Nanobody variants against the molybdopterin synthase catalytic subunit

The target was the molybdopterin synthase catalytic subunit: MVPRCQVEVLYFAKSAEIAGVRSETISVSQEIKALQLWNEIEARHPGNDMDEVEEKPKDIIKFTAENLSVDEVSQLVISPLCGAISLFVGTTRNNFEGKKVISLEYEAYLPMAENEIRKIYSDIRQKWPVKHIAVFHRLGLVPVSEASIIIAVSSAHRAASLEAVSYAIDTLKAKVPIWKKEIYEESSSSWKRNKECFWATDK

The starting nanobody binder, numbered sequentially like the target, was: QLQLVESGGGLVQAGGSLRLSCTASGSVIKMGWFRQGPGKEREFVAYIGWYIPLTYYADSVKGRFTISRDNAKNTLYLQMNSLKSEDTAVYYCAARFFVDGELKDVWGKGTRVTVSS

The two are predicted to dock like this:
Amino acid sequence: MVPRCQVEVLYFAKSAEIAGVRSETISVSQEIKALQLWNEIEARHPGNDMDEVEEKPKDIIKFTAENLSVDEVSQLVISPLCGAISLFVGTTRNNFEGKKVISLEYEAYLPMAENEIRKIYSDIRQKWPVKHIAVFHRLGLVPVSEASIIIAVSSAHRAASLEAVSYAIDTLKAKVPIWKKEIYEESSSSWKRNKECFWATDK
Amino acid sequence: QLQLVESGGGLVQAGGSLRLSCTASGSVIKMGWFRQGPGKEREFVAYIGWYIPLTYYADSVKGRFTISRDNAKNTLYLQMNSLKSEDTAVYYCAARFFVDGELKDVWGKGTRVTVSS
């Protein structure tokens, strides 16, 4: 069963007249596409001209053990009101301090991490006229060249989203309790022998 | 005070099952099980992420042991099936806590598991 979520729909002008309300909250599939959302609204309010519906800004945070998809994250921030999406994709490099890295391992304290990211979103919205913001962060092992983080910001014009993404990644690295640990090539077989080192401090 | 309290150890026949529990007293980031058999070094058994249930198992226990958690009770479990004599060990719960901006690793006192043939 696909999870449901609450979406606030704002109506303006002719659409508000047809709907009889200025806004309402509706329950939809968490994976609903834009066309399906418009079909859901039309079913509730027949004859409504949906080209006048204003989409509410979205603040999206996801932590996952699964691979991250640039396509998935960019689709979540698409808006007909926006001419720009800016992305930051953090990937695992194969080197650190002269040693060959094969993977990074990420862990986080999620309650605080989510709160700090929501503060970042609030700060961004005070500084720039952005529309949608998404941060996806992968936890666990992230092999070389795979993404550990994707940040996406949409805006009407490119300057706001570019500046917001830069602010987001810098502030996230400074304040959000997410930790990484390098896994080196010369220790890859010892990884299995020294799995207790997952608990060793590397402060 | 950061504490881990293990329970569920005991004597069991080979092929049998046993369930270990570990209750944590604070906010954890991940929890896991280690074990130390007679005359052997302490070795990793399994771990689970607390908020994202990312699991990882030692090769020697894959398919036989299942790690799980109950966040409401702040409790970690290890379901051990198809037990073998080589599973005989003291089993230690371990947790990584986040306290005052720092990570702290805490170990339990251990619970003994003996598998008779």

All structures and effects on binding described here were computed, not measured.

The first mutant changed binder serine 27 to isoleucine and tyrosine 56 to tryptophan, and came out about level in the prediction. Ile27 still lay against target Tyr109 but lacked the serine's hydrogen bond to it. Trp56 reached target Leu141, whereas Tyr56 had no stable partner. These changes may have offset each other. The starting design remained the parent sequence, the best so far and the basis for further edits.

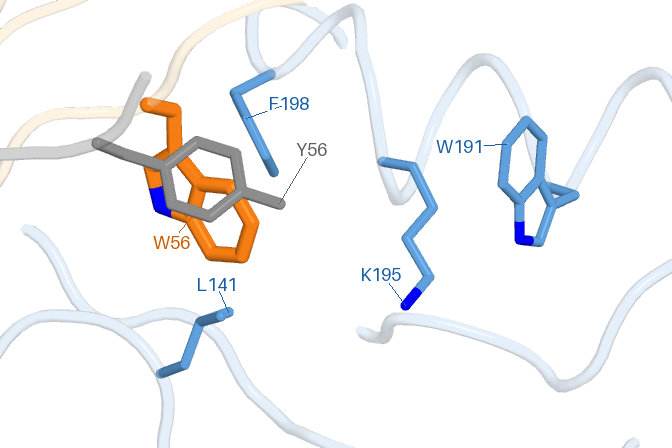
Binder tyrosine 56 to tryptophan, with the old side chain gray, the new one orange, and target Leu141, Trp191, Lys195 and Phe198 blue. The close-ups each come from a single predicted structure, whose polar contacts are dashed; the text counts only contacts that most of the models share.

Changing isoleucine 29 to tryptophan and isoleucine 52 to valine brought a large predicted loss. Binder Ile29 had touched target Glu107, Tyr109 and Trp179, while Ile52 had met target Thr64, Ala65, Leu110 and Leu139. The mutant could not be placed reliably on the target. Tryptophan may have crowded one site, or valine underfilled the other.

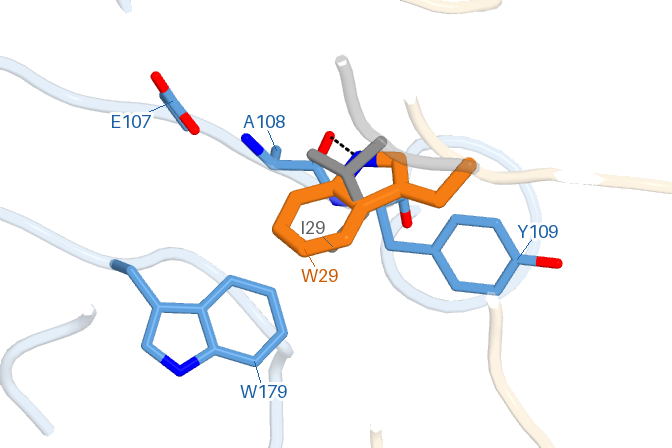
Binder isoleucine 29 to tryptophan, beside target Glu107, Tyr109 and Trp179.

With valine 28 to isoleucine and leucine 103 to proline, the modelled interaction got stronger. Ile28 grazed target Tyr109, where valine had made no lasting contact, and Pro103 kept the leucine's contact with target Trp179. Binder Lys30 lost its salt bridge to target Glu105. The longer isoleucine may have added packing, or proline, which restricts the backbone, may have steadied its loop, but neither edit was tested alone. Both entered the parent sequence.

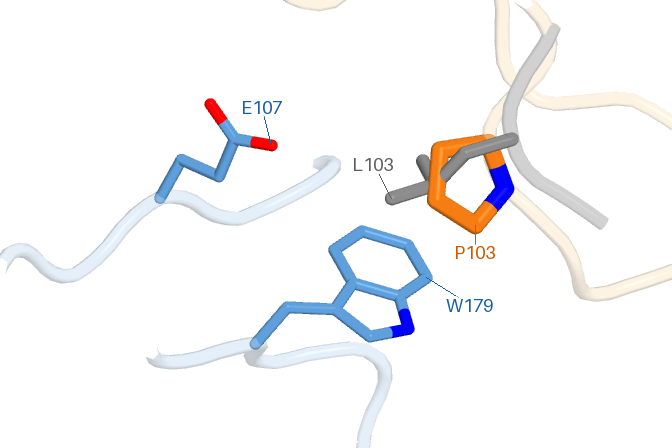
Binder leucine 103 to proline, with target Glu107 and Trp179.

The predicted effect of alanine 94 to serine was roughly neutral. Ser94 rested against target Trp199 as alanine had, and added a hydrogen bond to it. A hydroxyl gives up bonds to water when it enters an interface, which may explain why the new bond earned so little. The edit was not kept.

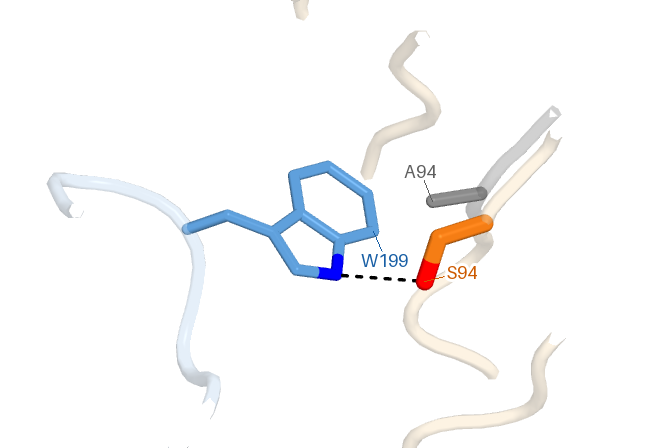
Binder alanine 94 to serine, next to target Trp199.

The mutant combining isoleucine 29 to tyrosine with isoleucine 52 to tryptophan came out far behind in the prediction. In the parent sequence, Ile29 met target Glu107, Tyr109 and Trp179, and Ile52 sat among target Phe63, Ala65, Leu110 and Leu139. No dependable arrangement of the complex emerged, suggesting that at least one site lacked room for an aromatic ring.

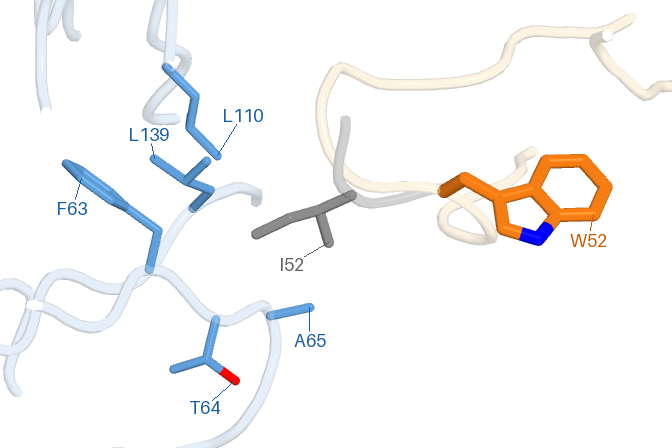
Binder isoleucine 52 to tryptophan, overlaid on the parent sequence's pose, with target Phe63, Ala65, Leu110 and Leu139.

Changing arginine 96 to methionine left the modelled interaction about as strong as before. Arg96 had formed a salt bridge with target Glu107 and hydrogen bonds to target Thr201 and the Trp199 backbone. Methionine simply packed against Trp199 and Thr201, and a few contacts shifted elsewhere. The arginine's polar bonds therefore seemed dispensable when a long side chain supplied packing. The parent sequence kept Arg96.

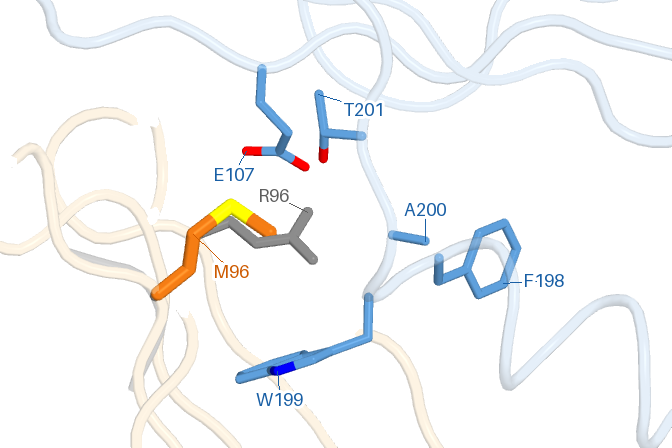
Binder arginine 96 to methionine, with target Glu107, Trp199 and Thr201.

After tyrosine 51 to glutamine and isoleucine 52 to valine, the modelled interaction got weaker. Gln51 held on to target Leu110 and Pro111 but lost Tyr109. Val52 retained only target Leu139, letting go of Phe63, Ala65 and Leu110. Both edits withdrew nonpolar surface from a largely hydrophobic patch, so either could have been responsible.

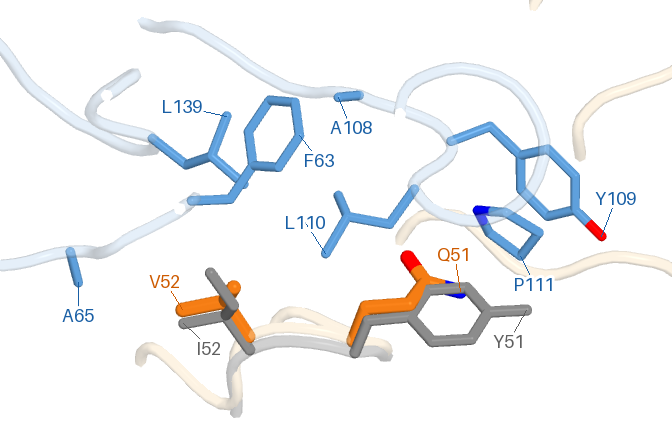
Binder tyrosine 51 to glutamine and isoleucine 52 to valine, with target Phe63, Ala65, Tyr109, Leu110, Pro111 and Leu139.

On its own, isoleucine 52 to glycine had a strongly negative predicted effect. It removed the side chain that had bridged target Phe63, Ala65, Leu110 and Leu139, and the binder's placement became uncertain. This single edit showed that the position mattered, probably through hydrophobic packing, although glycine may also have loosened the backbone.

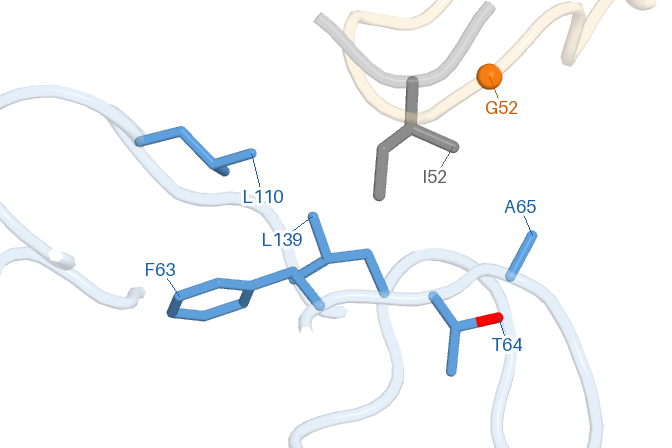
Binder isoleucine 52 to glycine, superimposed on the parent sequence's pose, with target Phe63, Ala65, Leu110 and Leu139.

Phenylalanine 98 to threonine produced a large predicted loss. The binder's ring had contacted target Tyr109, Met112, Pro177 and Trp179, whereas threonine reached only Tyr109. A short, polar side chain apparently could not span this aromatic and nonpolar cluster. New packing between binder Lys30 and target Glu107 did not make up the difference.

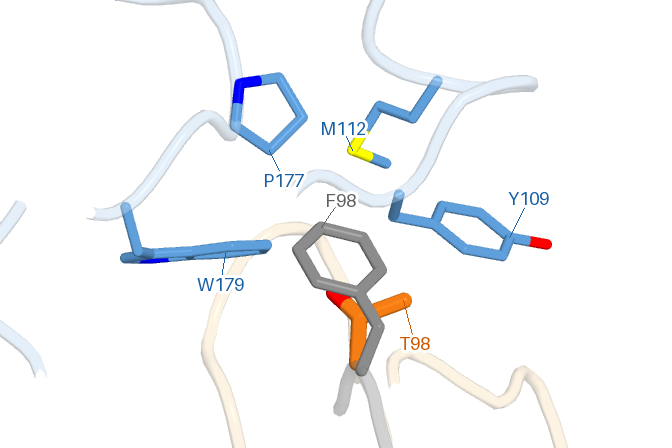
Binder phenylalanine 98 to threonine, among target Tyr109, Met112, Pro177 and Trp179.

Pairing proline 103 to phenylalanine with aspartate 105 to isoleucine put the mutant far behind in the prediction. Pro103 had leaned on target Trp179, and Asp105 on target Trp199. With no trustworthy structure for the mutant, the cause was unresolved, but placing large hydrophobic side chains beside these tryptophans was evidently no guarantee of a better fit.

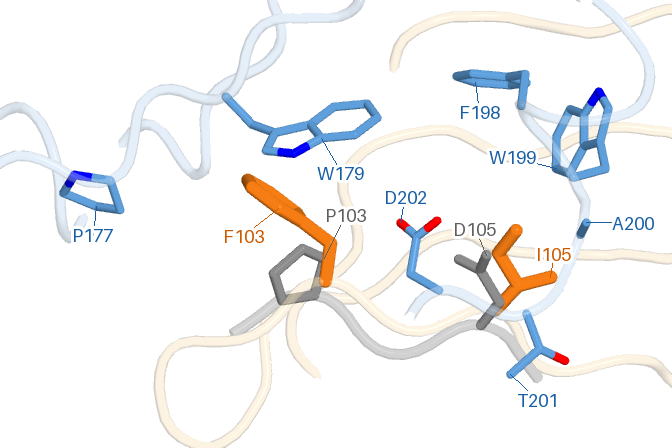
Binder proline 103 to phenylalanine and aspartate 105 to isoleucine, with target Pro177, Trp179, Trp199 and Thr201.

For isoleucine 29 to leucine together with tyrosine 56 to phenylalanine, the predicted effect was negative. Leu29 kept target Tyr109 and Trp179 but lost Glu107. Tyr56 touched target Lys195 in the parent sequence, while Phe56 met target Leu141 instead. Binder Phe44 and Ile52 also parted from target Phe198 and Leu110, respectively. Even these conservative edits seemed to disturb the wider fit, though their shares could not be separated.

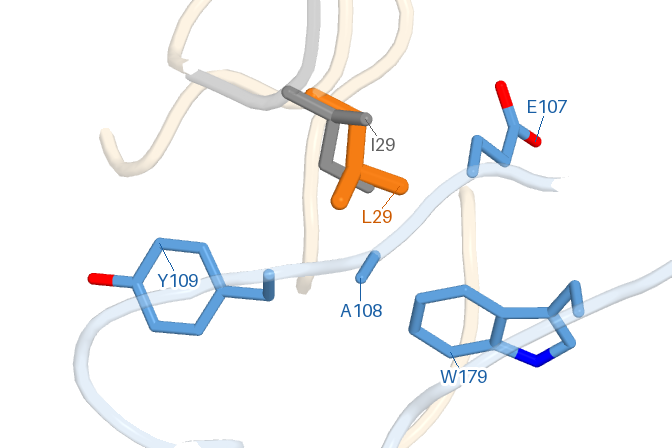
Binder isoleucine 29 to leucine, beside target Glu107, Tyr109 and Trp179.

With proline 103 to tyrosine alone, the modelled interaction got much weaker. Proline had rested on target Trp179, but the mutant's contacts could not be assigned with confidence. Leucine and proline had both been accommodated here, while both mutants carrying an aromatic ring fared badly, suggesting a limit on size or shape.

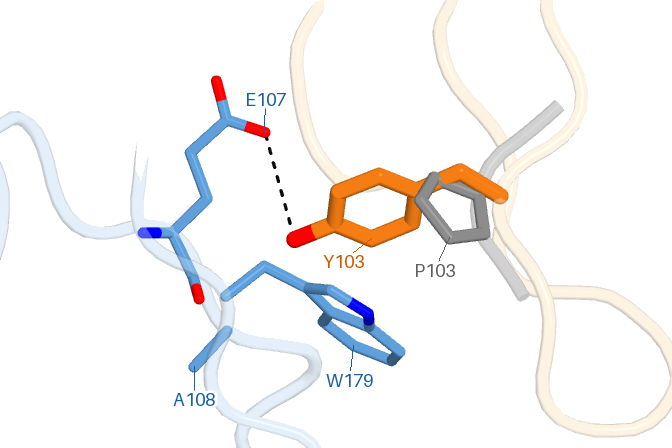
Binder proline 103 to tyrosine, with target Glu107, Ala108 and Trp179.

Combining phenylalanine 98 to threonine with aspartate 105 to valine gave a large predicted loss. The original residues had touched the target's cluster around Met112 and its Trp199, respectively, and no reliable complex was obtained without them. Thr98 had already been very costly alone, so the result said little about Val105.

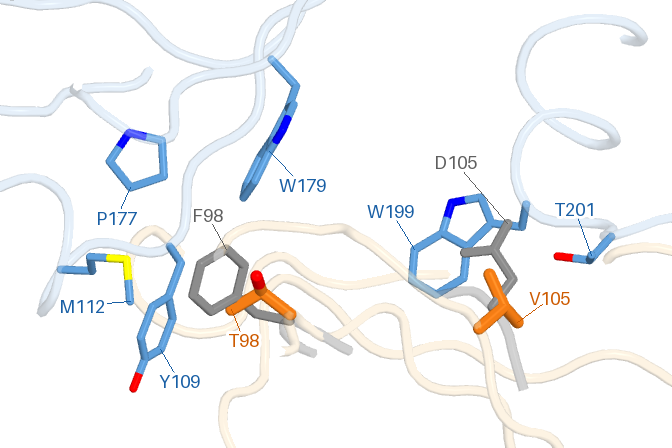
Binder phenylalanine 98 to threonine and aspartate 105 to valine, with target Tyr109, Met112, Pro177, Trp179 and Trp199.

The predicted effect of phenylalanine 98 to glutamate plus glutamate 102 to glycine was strongly negative. The first edit put a charge where the ring had met the target's nonpolar cluster, and the second removed the side chain that formed a salt bridge with target Lys203. The binding geometry was left uncertain. Losing the ring was a plausible cause, but Gly102 may have contributed.

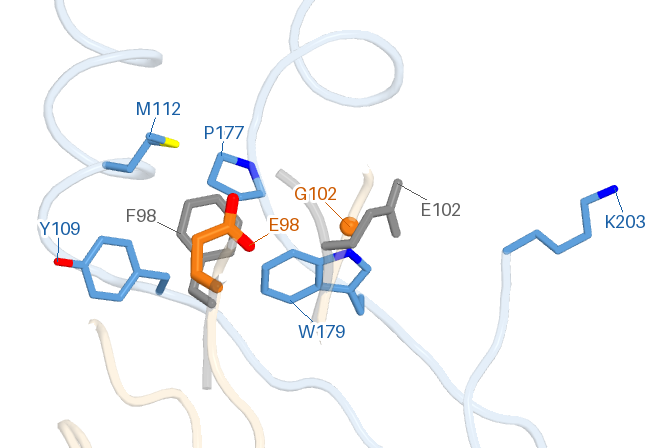
Binder phenylalanine 98 to glutamate and glutamate 102 to glycine, with target Tyr109, Met112, Pro177, Trp179 and Lys203.

Glycine 49 to serine brought a predicted gain. Neither residue made a persistent contact with the target, and binder Ile52 lost touch with target Leu110, so the contacts did not explain the result. Serine may have restrained the backbone near binder Tyr51 and Ile52. The edit joined the parent sequence.

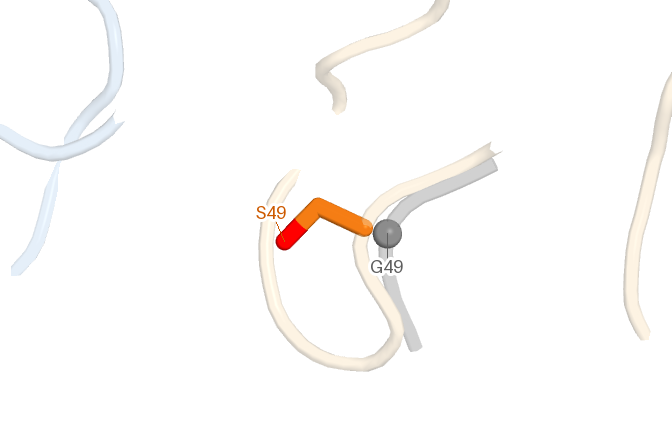
Binder glycine 49 to serine, with no target residue near enough to be drawn.

The best design overall carried valine 28 to isoleucine, glycine 49 to serine and leucine 103 to proline. It came out far ahead of the start in the prediction, with an interface modelled at moderate confidence.

Its sequence was: QLQLVESGGGLVQAGGSLRLSCTASGSIIKMGWFRQGPGKEREFVAYISWYIPLTYYADSVKGRFTISRDNAKNTLYLQMNSLKSEDTAVYYCAARFFVDGEPKDVWGKGTRVTVSS

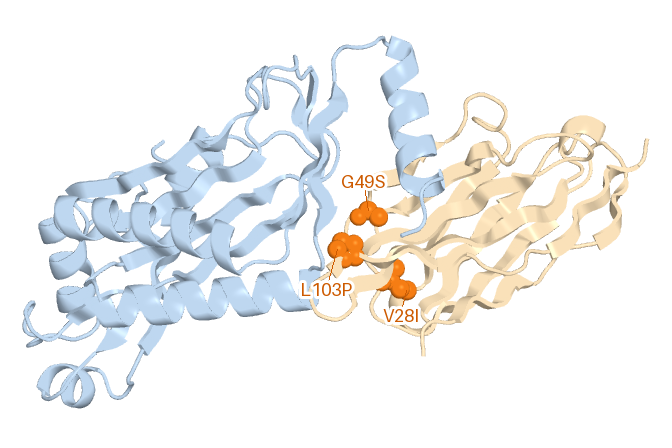
The whole final complex, with the target pale blue, the binder pale orange, and side chains that differ from the start as orange spheres.

The predictions favored a binder with closely fitted nonpolar side chains at two target patches. The clearest evidence was for the ring of binder Phe98 against target Tyr109, Met112, Pro177 and Trp179, and for the branched side chain of binder Ile52 against target Phe63, Thr64, Ala65 and Leu139. Paired edits gave less direct support for keeping binder Ile29 and Tyr51 beside target Tyr109. Around these, binder Lys30 and Arg96 formed salt bridges with target Glu107 and joined binder Phe34 and Ala94 against target Trp199, although methionine at 96 or serine at 94 served about equally well.

The predictions also favored serine over glycine at binder position 49, and proline at 103, against target Trp179, in combination with isoleucine at 28. They argued against stripping the side chain from binder position 52, replacing the ring at 98 with a small polar or charged group, and placing an aromatic ring at 103 or, less certainly, at 29 or 52.